The target was IscX, a bacterial Fe-S assembly protein.

Target sequence: MRELTWNNTDEIAWELADTYPDIDPLSLSFTRLREMVMALPDFSGTEEECSEGALESIQMVWCDEIR

Starting minibinder, the first reference: SRERERLREEARAAVEKAVGVFRERGVELSEEEKRGLLRLGEFYIRTLPPEKAILRFKAALRKYFKKVVAEHDAAQAQ

Backbone model:
């Protein structure tokens, strides 16, 4: 089973791009982005492990995938 | 044209990113597999409008990654 943690920011962004093809990543607060990542079925990281840098990386990669 | 060459650079960069993500999962793509992915990128560049070609290729790479990782994980569980 594929397991995603906060260190897998490229894969998380990829999963978000596939799961939410119509969402503009820049329209989301980081609070909302964190919630969406933690809701992914394959995600097993904790909220305490989440860094702002991880969220920034996820957002950037997600933008790159859809633009 | 210059636009087509720029798209090829983007396709190559997308494949290189994917190769790195595969490696993080313990999957080493062969040179033949990498060339196959680049040929797929060229197909998208030649058959789709410039504004869609790379987007569709990136989506295809994500799908390919998920399939290969699922197969790799299944083999490791045996």
């Amino acid at each position: 089973m594929r397991e995603l943690t906060w260190n897998n920011t490229d894969e998380i962004a990829w999963e978000l791009a596939d799961t939410y093809p119509d969402i503009d990543p820049l329209s989301l607060s980081f609070t909302r982005l964190r919630e969406m990542v933690m809701a992914l079925p394959d995600f097993s990281g904790t909220e305490e492990e989440c860094s702002e840098g991880a969220l920034e990386s996820i957002q950037m990669v997600w933008c790159d995938e859809i633009r | 044209s210059r636009e087509r060459e720029r798209l090829r650079e983007e396709a190559r960069a997308a494949v290189e990113k994917a190769v790195g993500v595969f490696r993080e999962r313990g999957v080493e793509l062969s040179e033949e597999e990498k060339r196959g992915l680049l040929r797929l990128g060229e197909f998208y560049i030649r058959t789709l409008p410039p504004e869609k070609a790379i987007l569709r290729f990136k989506a295809a790479l994500r799908k390919y990654f998920k399939k290969v990782v699922a197969e790799h994980d299944a083999a490791q569980a045996q």

Every structure and every verdict described here came out of a computation, and none was measured in an experiment.

The first step made R25T + L55A, and the pair was strongly disfavored by the calculation. In the reference, R25 on helix 1 of the binder formed a salt bridge with the target's E11, made an H-bond to the backbone of E3 and lay against R2 despite the like charge. L55 on helix 3 packed on I66 and R67. The variant could not be placed reliably on IscX, so its new contacts are unknown. Threonine has no charge to offer E11, and alanine offers less surface than leucine; either loss may have contributed, and the step does not separate them. The reference stayed as it was.

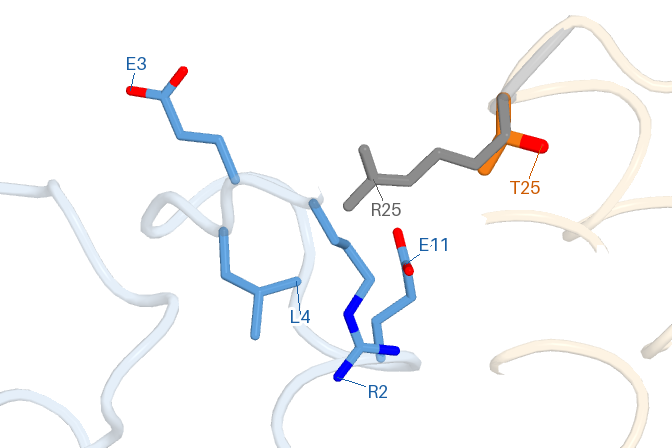
R25T, with the old side chain in gray, the new one in orange and the target's R2, E3, L4 and E11 in blue, the variant being laid onto the earlier design's pose. Only one of the repeated predictions is pictured each time, with dashes for its possible hydrogen bonds; the description keeps to bonds found in a majority of the models.

Next came R62Y + F65D, both on helix 3, and this pair too was strongly disfavored by the calculation. R62 had formed salt bridges with the target's D18 and E65 while packing on W14 and D18; F65 had packed on E11 and W14. Again no trustworthy placement emerged for the variant. A plausible reason is that tyrosine gave up the positive charge facing two acids, while aspartate put a negative charge beside E11 where an aromatic ring had been. The edits were dropped together, with their separate shares unknown.

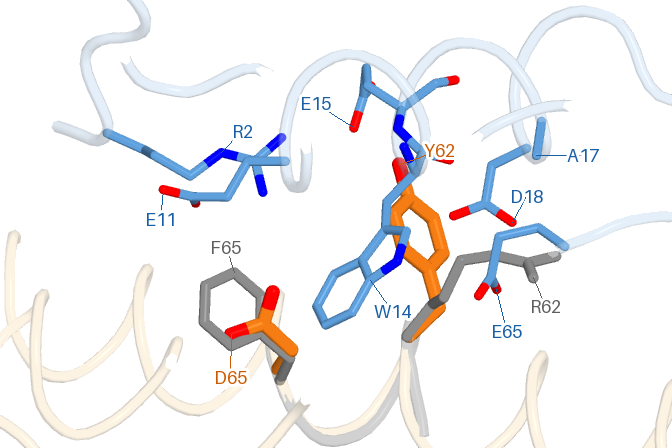
R62Y and F65D, laid onto the earlier design's pose, with the target's R2, E11, W14, E15, A17, D18 and E65.

K52D + K63A changed two helix 3 lysines that had no steady contact with the target, and the new residues had none either. The calculation favored the pair, which was carried forward into the reference. The contacts at these positions do not explain the gain. The edits made the binder less positively charged, but whether that mattered cannot be read from this step.

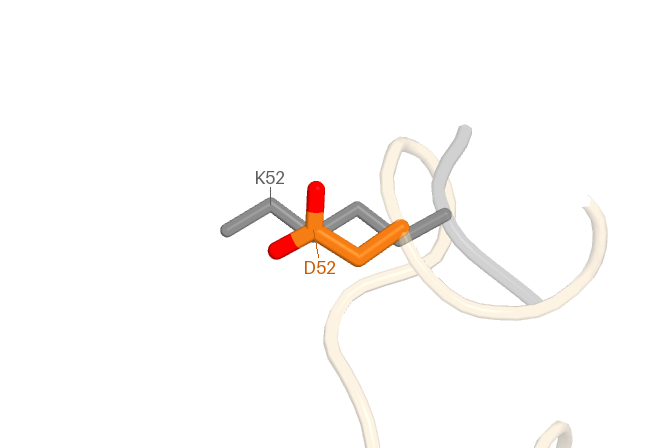
K52D, with no target residue close enough to be drawn.

The following step combined K17Q on helix 1 with K58R on helix 3, and the result was strongly disfavored by the calculation. K17 had formed a salt bridge with the target's D10; the uncharged glutamine only grazed D10, W14, V61 and E65. R58 kept the lysine's H-bond to the backbone of D64 and added a salt bridge with E65, but it also came near the like-charged R67. Elsewhere, R25 lost its H-bond to the backbone of E3, and L55 no longer packed on R67. The lost charge at position 17 is a likely contributor, though K58R was not tested alone, and the reference was retained.

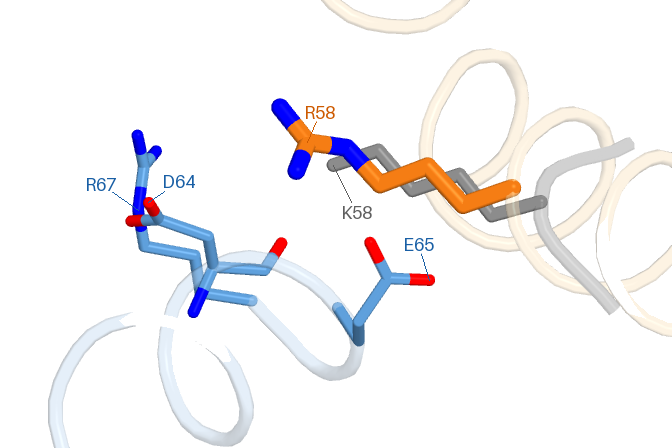
K58R beside the target's D64, E65 and R67.

R25F + V69I was likewise strongly disfavored by the calculation. The phenylalanine packed on the target's R2, L4 and E11, but the salt bridge with E11 and the H-bond to the backbone of E3 were gone. On helix 3, V69 had made only slight contact with R2, and isoleucine did the same. The more visible change was therefore at position 25, where a greasy ring probably could not replace a positive charge next to E11. Neither edit was kept.

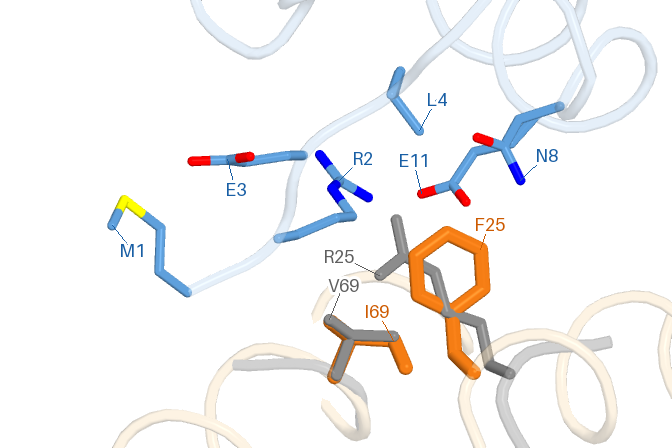
R25F and V69I near the target's M1, R2, E3, L4, N8 and E11.

When R62M was joined by D73E, the calculation strongly disfavored the combination. R62 was still the residue pairing with the target's D18 and E65 and packing on W14, whereas D73, further along helix 3, had merely brushed M1 and R2. The model gave no dependable arrangement for the variant. Methionine can pack but carries no charge, so the loss of both salt bridges is a reasonable suspect. D73E kept the negative charge, and its own effect remained unresolved. The reference did not change.

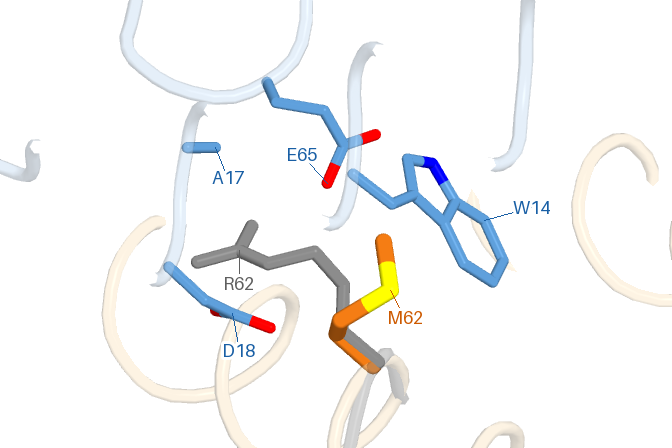
R62M, laid onto the earlier design's pose, with the target's W14, A17, D18 and E65.

R39E + D73R reversed the charge at two binder positions, one on helix 2 and one on helix 3. The calculation neither favored nor disfavored it to any clear degree. Position 39 had no steady contact with the target before or after. R73 lightly touched M1 and D42, in place of the aspartate's light touch on M1 and R2. R25 lost its H-bond to the backbone of E3 and its packing on E11, yet the verdict hardly moved, so those losses alone need not be costly. The reference stood, without either edit.

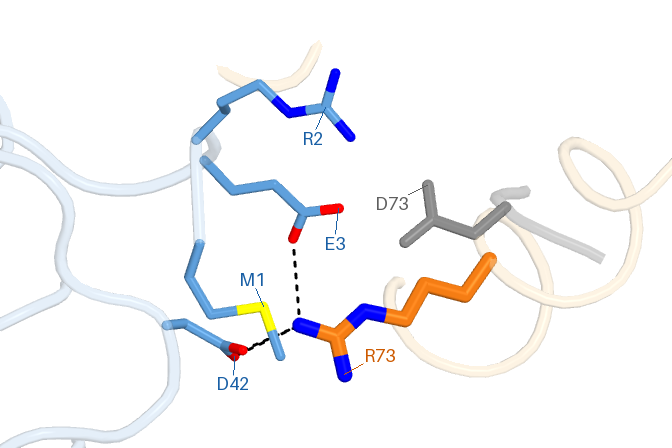
D73R near the target's M1, R2, E3 and D42.

K58R returned, this time with F65Y, and the pair was strongly disfavored by the calculation. R58 made H-bonds to the backbone of the target's D64 and R67 and still packed on E65. Y65 continued to pack on E11 and W14 and gained an H-bond to E11. On paper these contacts look at least as rich as before, so they do not explain the poor result. R25 lost the same two contacts as in the preceding step, where the outcome had barely shifted. Both edits were set aside.

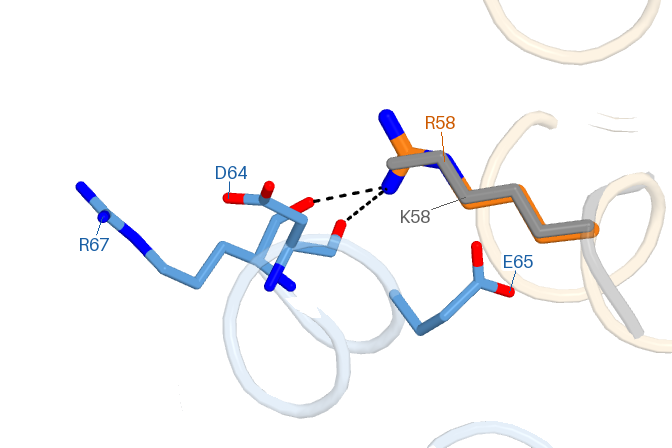
K58R beside the target's D64, E65 and R67.

With F65N + D73W, a ring was removed at one helix 3 position and added at another, and the calculation strongly disfavored the exchange. N65 still packed on the target's W14 but no longer on E11. W73 packed on M1 and R2, firmer contact than the aspartate had made. Meanwhile V21 lost its packing on D10, and R25 lost its packing on R2 and its H-bond to the backbone of E3. Asparagine is small and polar, which probably suits the surface beside W14 less well than phenylalanine; the new contact at position 73 did not rescue the pair. The reference was unchanged.

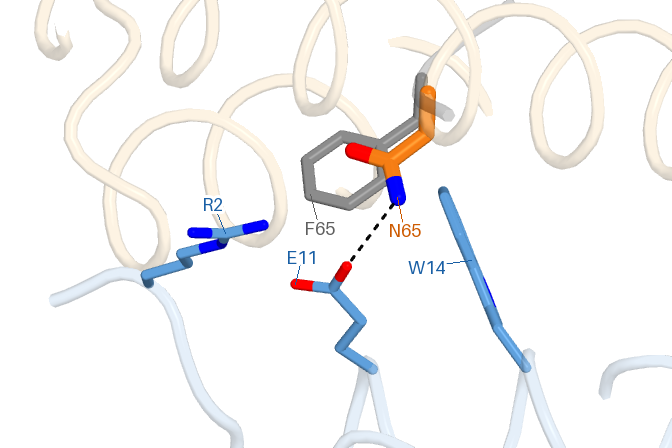
F65N beside the target's R2, E11 and W14.

L55F + K58Y placed two aromatic residues on helix 3, and the outcome was strongly disfavored by the calculation. L55 had packed on the target's I66 and R67, while K58 had made an H-bond to the backbone of D64 and packed on E65. No pose of the variant was reliable enough to show what replaced them. Phenylalanine is bulkier than leucine, and tyrosine lacks lysine's charge near the acidic D64 and E65; either could be at fault. The design reverted to L55 and K58.

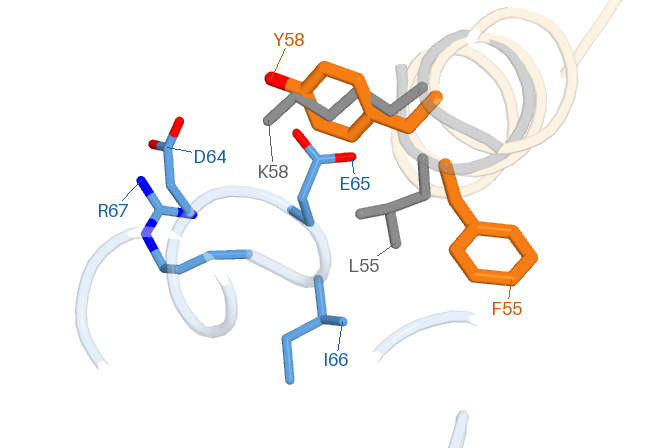
L55F and K58Y, laid onto the earlier design's pose, with the target's D64, E65, I66 and R67.

K17E + R62M removed positive charge from two helices at once and was strongly disfavored by the calculation. In the reference, K17 paired with the target's D10, and R62 with D18 and E65. The variant's position on the target was too uncertain to interpret. Glutamate would bring a negative charge towards D10, and methionine would leave two acids without their partner, so a charge mismatch is the simplest inference. Neither edit was adopted, and their effects were not separated.

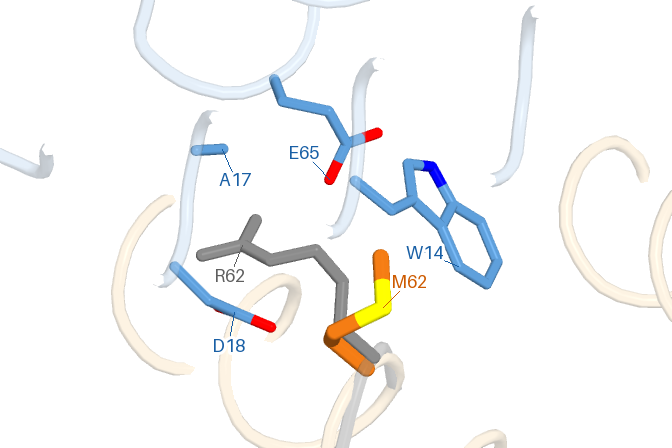
R62M, laid onto the earlier design's pose, with the target's W14, A17, D18 and E65.

F65Y + K66R made two conservative changes side by side on helix 3, yet the calculation strongly disfavored them. Y65 again packed on the target's E11 and W14 with an added H-bond to E11. K66 had formed salt bridges with E15 and D18 while lying near the like-charged R2; R66 kept only the one with D18. The lost link to E15 may have hurt. R25 also lost its packing on E11 and its H-bond to the backbone of E3, but that had accompanied a neutral result before. The reference kept F65 and K66.

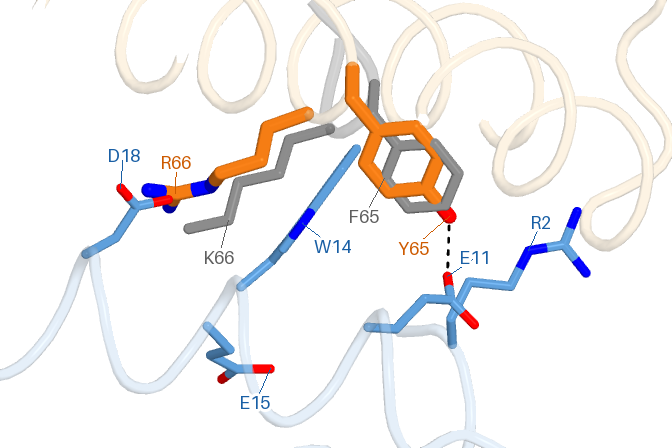
F65Y and K66R near the target's R2, E11, W14, E15 and D18.

R25E + F65V was strongly disfavored by the calculation as well. R25 had been the salt-bridge partner of the target's E11, and F65 had packed on E11 and W14. The variant found no settled position from which new contacts could be read. Glutamate would set like charge against E11, and valine offers a smaller, non-aromatic surface to W14. Both changes run against the local chemistry, though the step cannot apportion the loss. The two original residues remained.

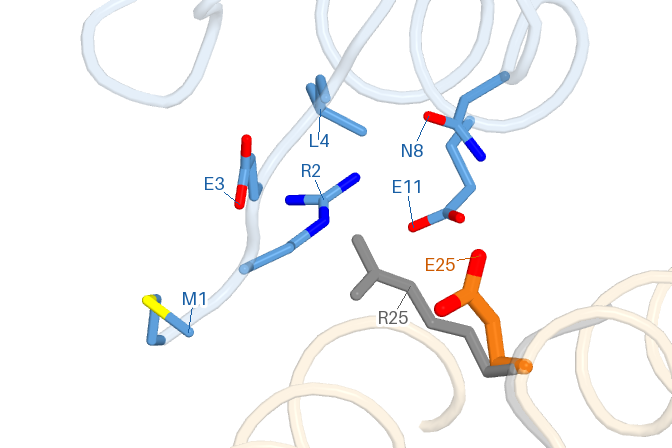
R25E, laid onto the earlier design's pose, with the target's M1, R2, E3, L4, N8 and E11.

In L55F + K58H, phenylalanine was tried again at position 55, now beside a histidine. The calculation strongly disfavored this version too. The contacts at stake were L55's packing on the target's I66 and R67, and K58's H-bond to the backbone of D64 and packing on E65; what became of them could not be determined with confidence. Histidine is usually less positively charged than lysine, which may weaken its fit near D64 and E65. With L55F present both times, the share of each edit stayed open, and the reference was kept.

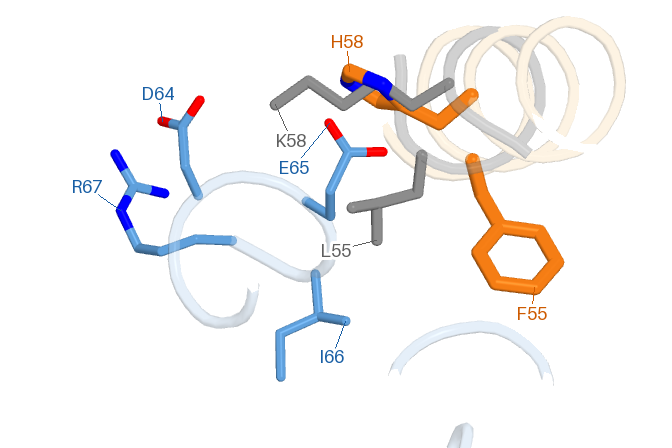
L55F and K58H, laid onto the earlier design's pose, with the target's D64, E65, I66 and R67.

K17E + K58N was strongly disfavored by the calculation. It replaced the lysine that paired with the target's D10 and the one that reached the backbone of D64 and packed on E65. The variant had no well-defined placement. Two positive charges facing an acidic surface were lost, and one became negative, which fits the poor prediction without proving which edit caused it. Both lysines stayed in the reference.

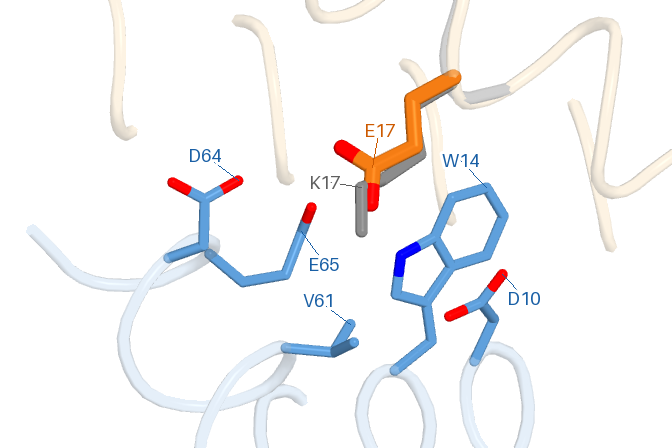
K17E, laid onto the earlier design's pose, with the target's D10, W14, V61, D64 and E65.

K58Y reappeared with K66D, and the combination was strongly disfavored by the calculation. K58 had the role just described, and K66 formed salt bridges with the target's E15 and D18. Once more the modelled binding position could not be trusted. Aspartate at position 66 would face those two acids with like charge, a likely problem even though R2 lies nearby. The contribution of K58Y was not isolated, and neither edit went forward.

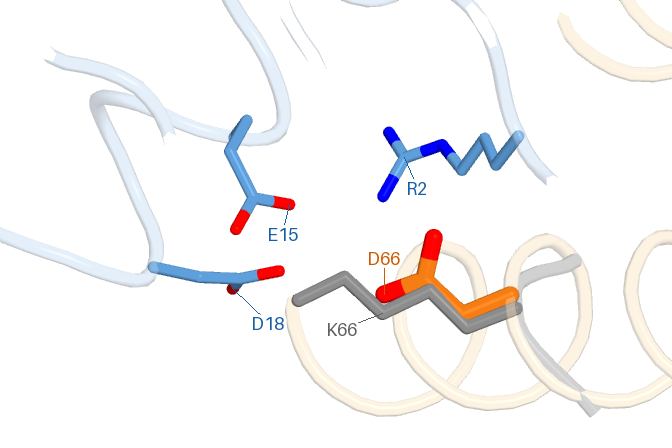
K66D, laid onto the earlier design's pose, with the target's R2, E15 and D18.

V21L + D73R paired a small enlargement on helix 1 with a charge reversal on helix 3, and it was favored by the calculation. L21 packed on the target's D10 and W14, just as V21 had. R73 packed on M1 and R2 and made an H-bond to the backbone of M1, where D73 had only skimmed both residues. R25 ceased to pack on E11, and the binder's E24 came near E11 instead of D10, a like-charge approach in either case. The extra contact at M1 may have helped, but D73R had brought no clear gain beside R39E, so the credit cannot be assigned. Both edits entered the reference.

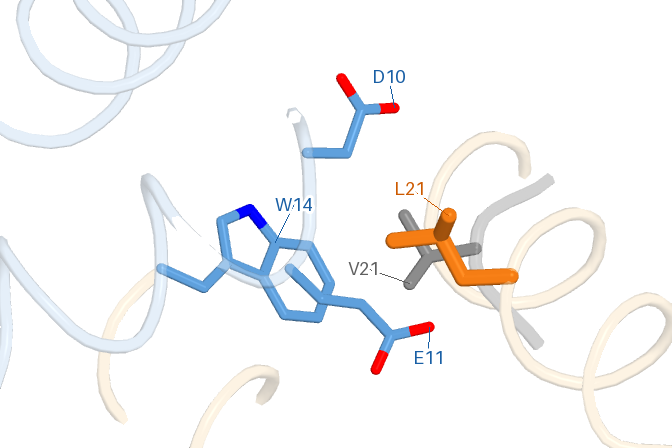
V21L beside the target's D10, E11 and W14.

A14L + E51R was favored by the calculation and became part of the reference. Position 14, on helix 1, had no steady contact with the target either before or after. E51, on helix 3, had none before, but R51 made an H-bond to the backbone of I66. K17 also returned to a salt bridge with D10 in place of packing on W14. The new H-bond is a plausible source of the improvement, although A14L was changed in the same step and its effect is not explained by contacts.

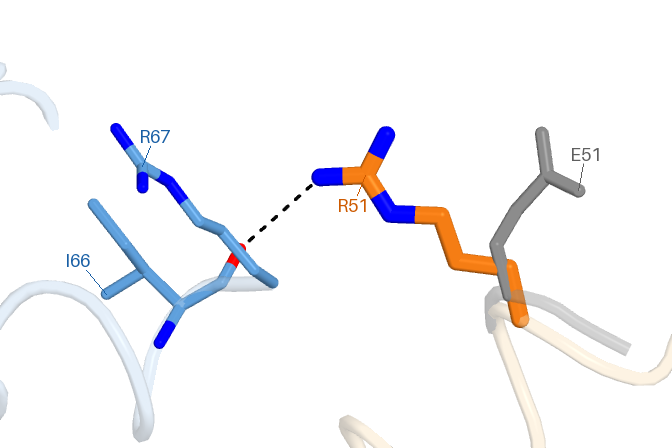
E51R beside the target's I66 and R67.

R51I + K58N was then tried on this reference and was strongly disfavored by the calculation. R51 had made its H-bond to the backbone of the target's I66, while K58 had made H-bonds to the backbone of D64 and R67 and packed on E65. The variant could not be positioned with confidence. Isoleucine's side chain cannot form H-bonds, and asparagine is shorter than lysine and uncharged, so losses at both sites are likely. Neither edit was retained.

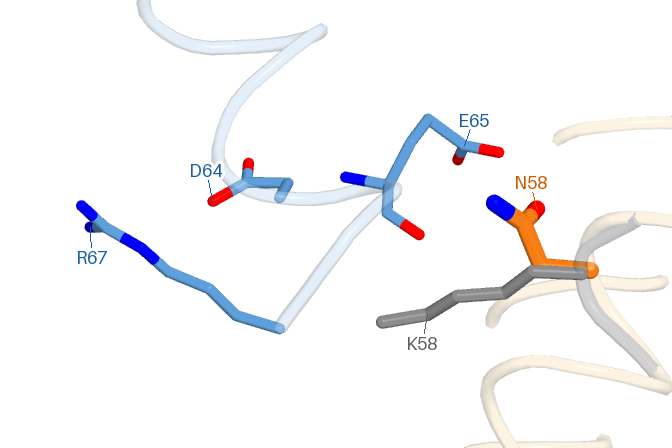
K58N, laid onto the earlier design's pose, with the target's D64, E65 and R67.

The best design overall was therefore the one reached with A14L + E51R. It also carried K52D, K63A, V21L and D73R, and the calculation strongly favored it over the starting minibinder.

Best design: SRERERLREEARALVEKAVGLFRERGVELSEEEKRGLLRLGEFYIRTLPPRDAILRFKAALRAYFKKVVAEHRAAQAQ

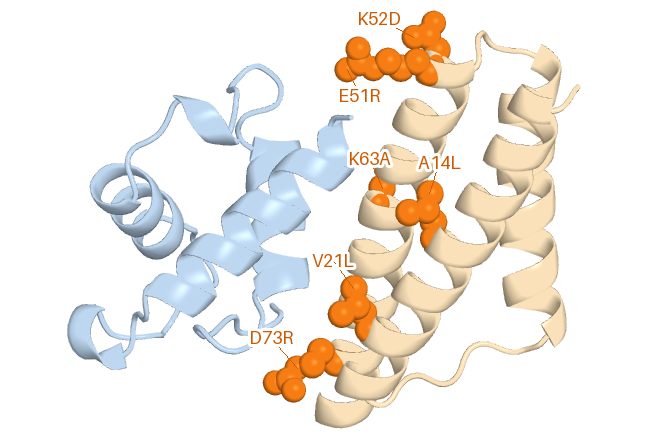
The whole final complex, with the target in pale blue, the binder in pale orange and the side chains that differ from the start as orange spheres.

Taken together, the predictions favor a binder that meets the acidic face of IscX with positive charge and places a few well-sized nonpolar side chains among those charges. R62 answers D18 and E65, R25 answers E11, K17 answers D10, and K66 answers E15. Every uncharged or acidic replacement tried at these four positions fell in a strongly disfavored pair, as did K66R, so positive charge alone may not be enough at position 66. At position 58, lysine is the safest choice: arginine, tyrosine, histidine and asparagine all fared badly, but always with another edit.

Between the charges, F65 is best left as phenylalanine against W14 and E11. Tyrosine, valine, asparagine and aspartate all appeared in strongly disfavored pairs, and tyrosine did so despite an added H-bond. Leucine suits position 55, beside I66 and R67, better than alanine or phenylalanine did in the pairs tested. Leucine at position 21 is compatible with D10 and W14. At the edges, arginine at position 51 can reach the backbone of I66, and arginine at position 73 can reach that of M1, though neither benefit was isolated. What to avoid is negative charge facing the target's acids, loss of the positive residues that pair with them, and the assumption that one more contact must improve the prediction.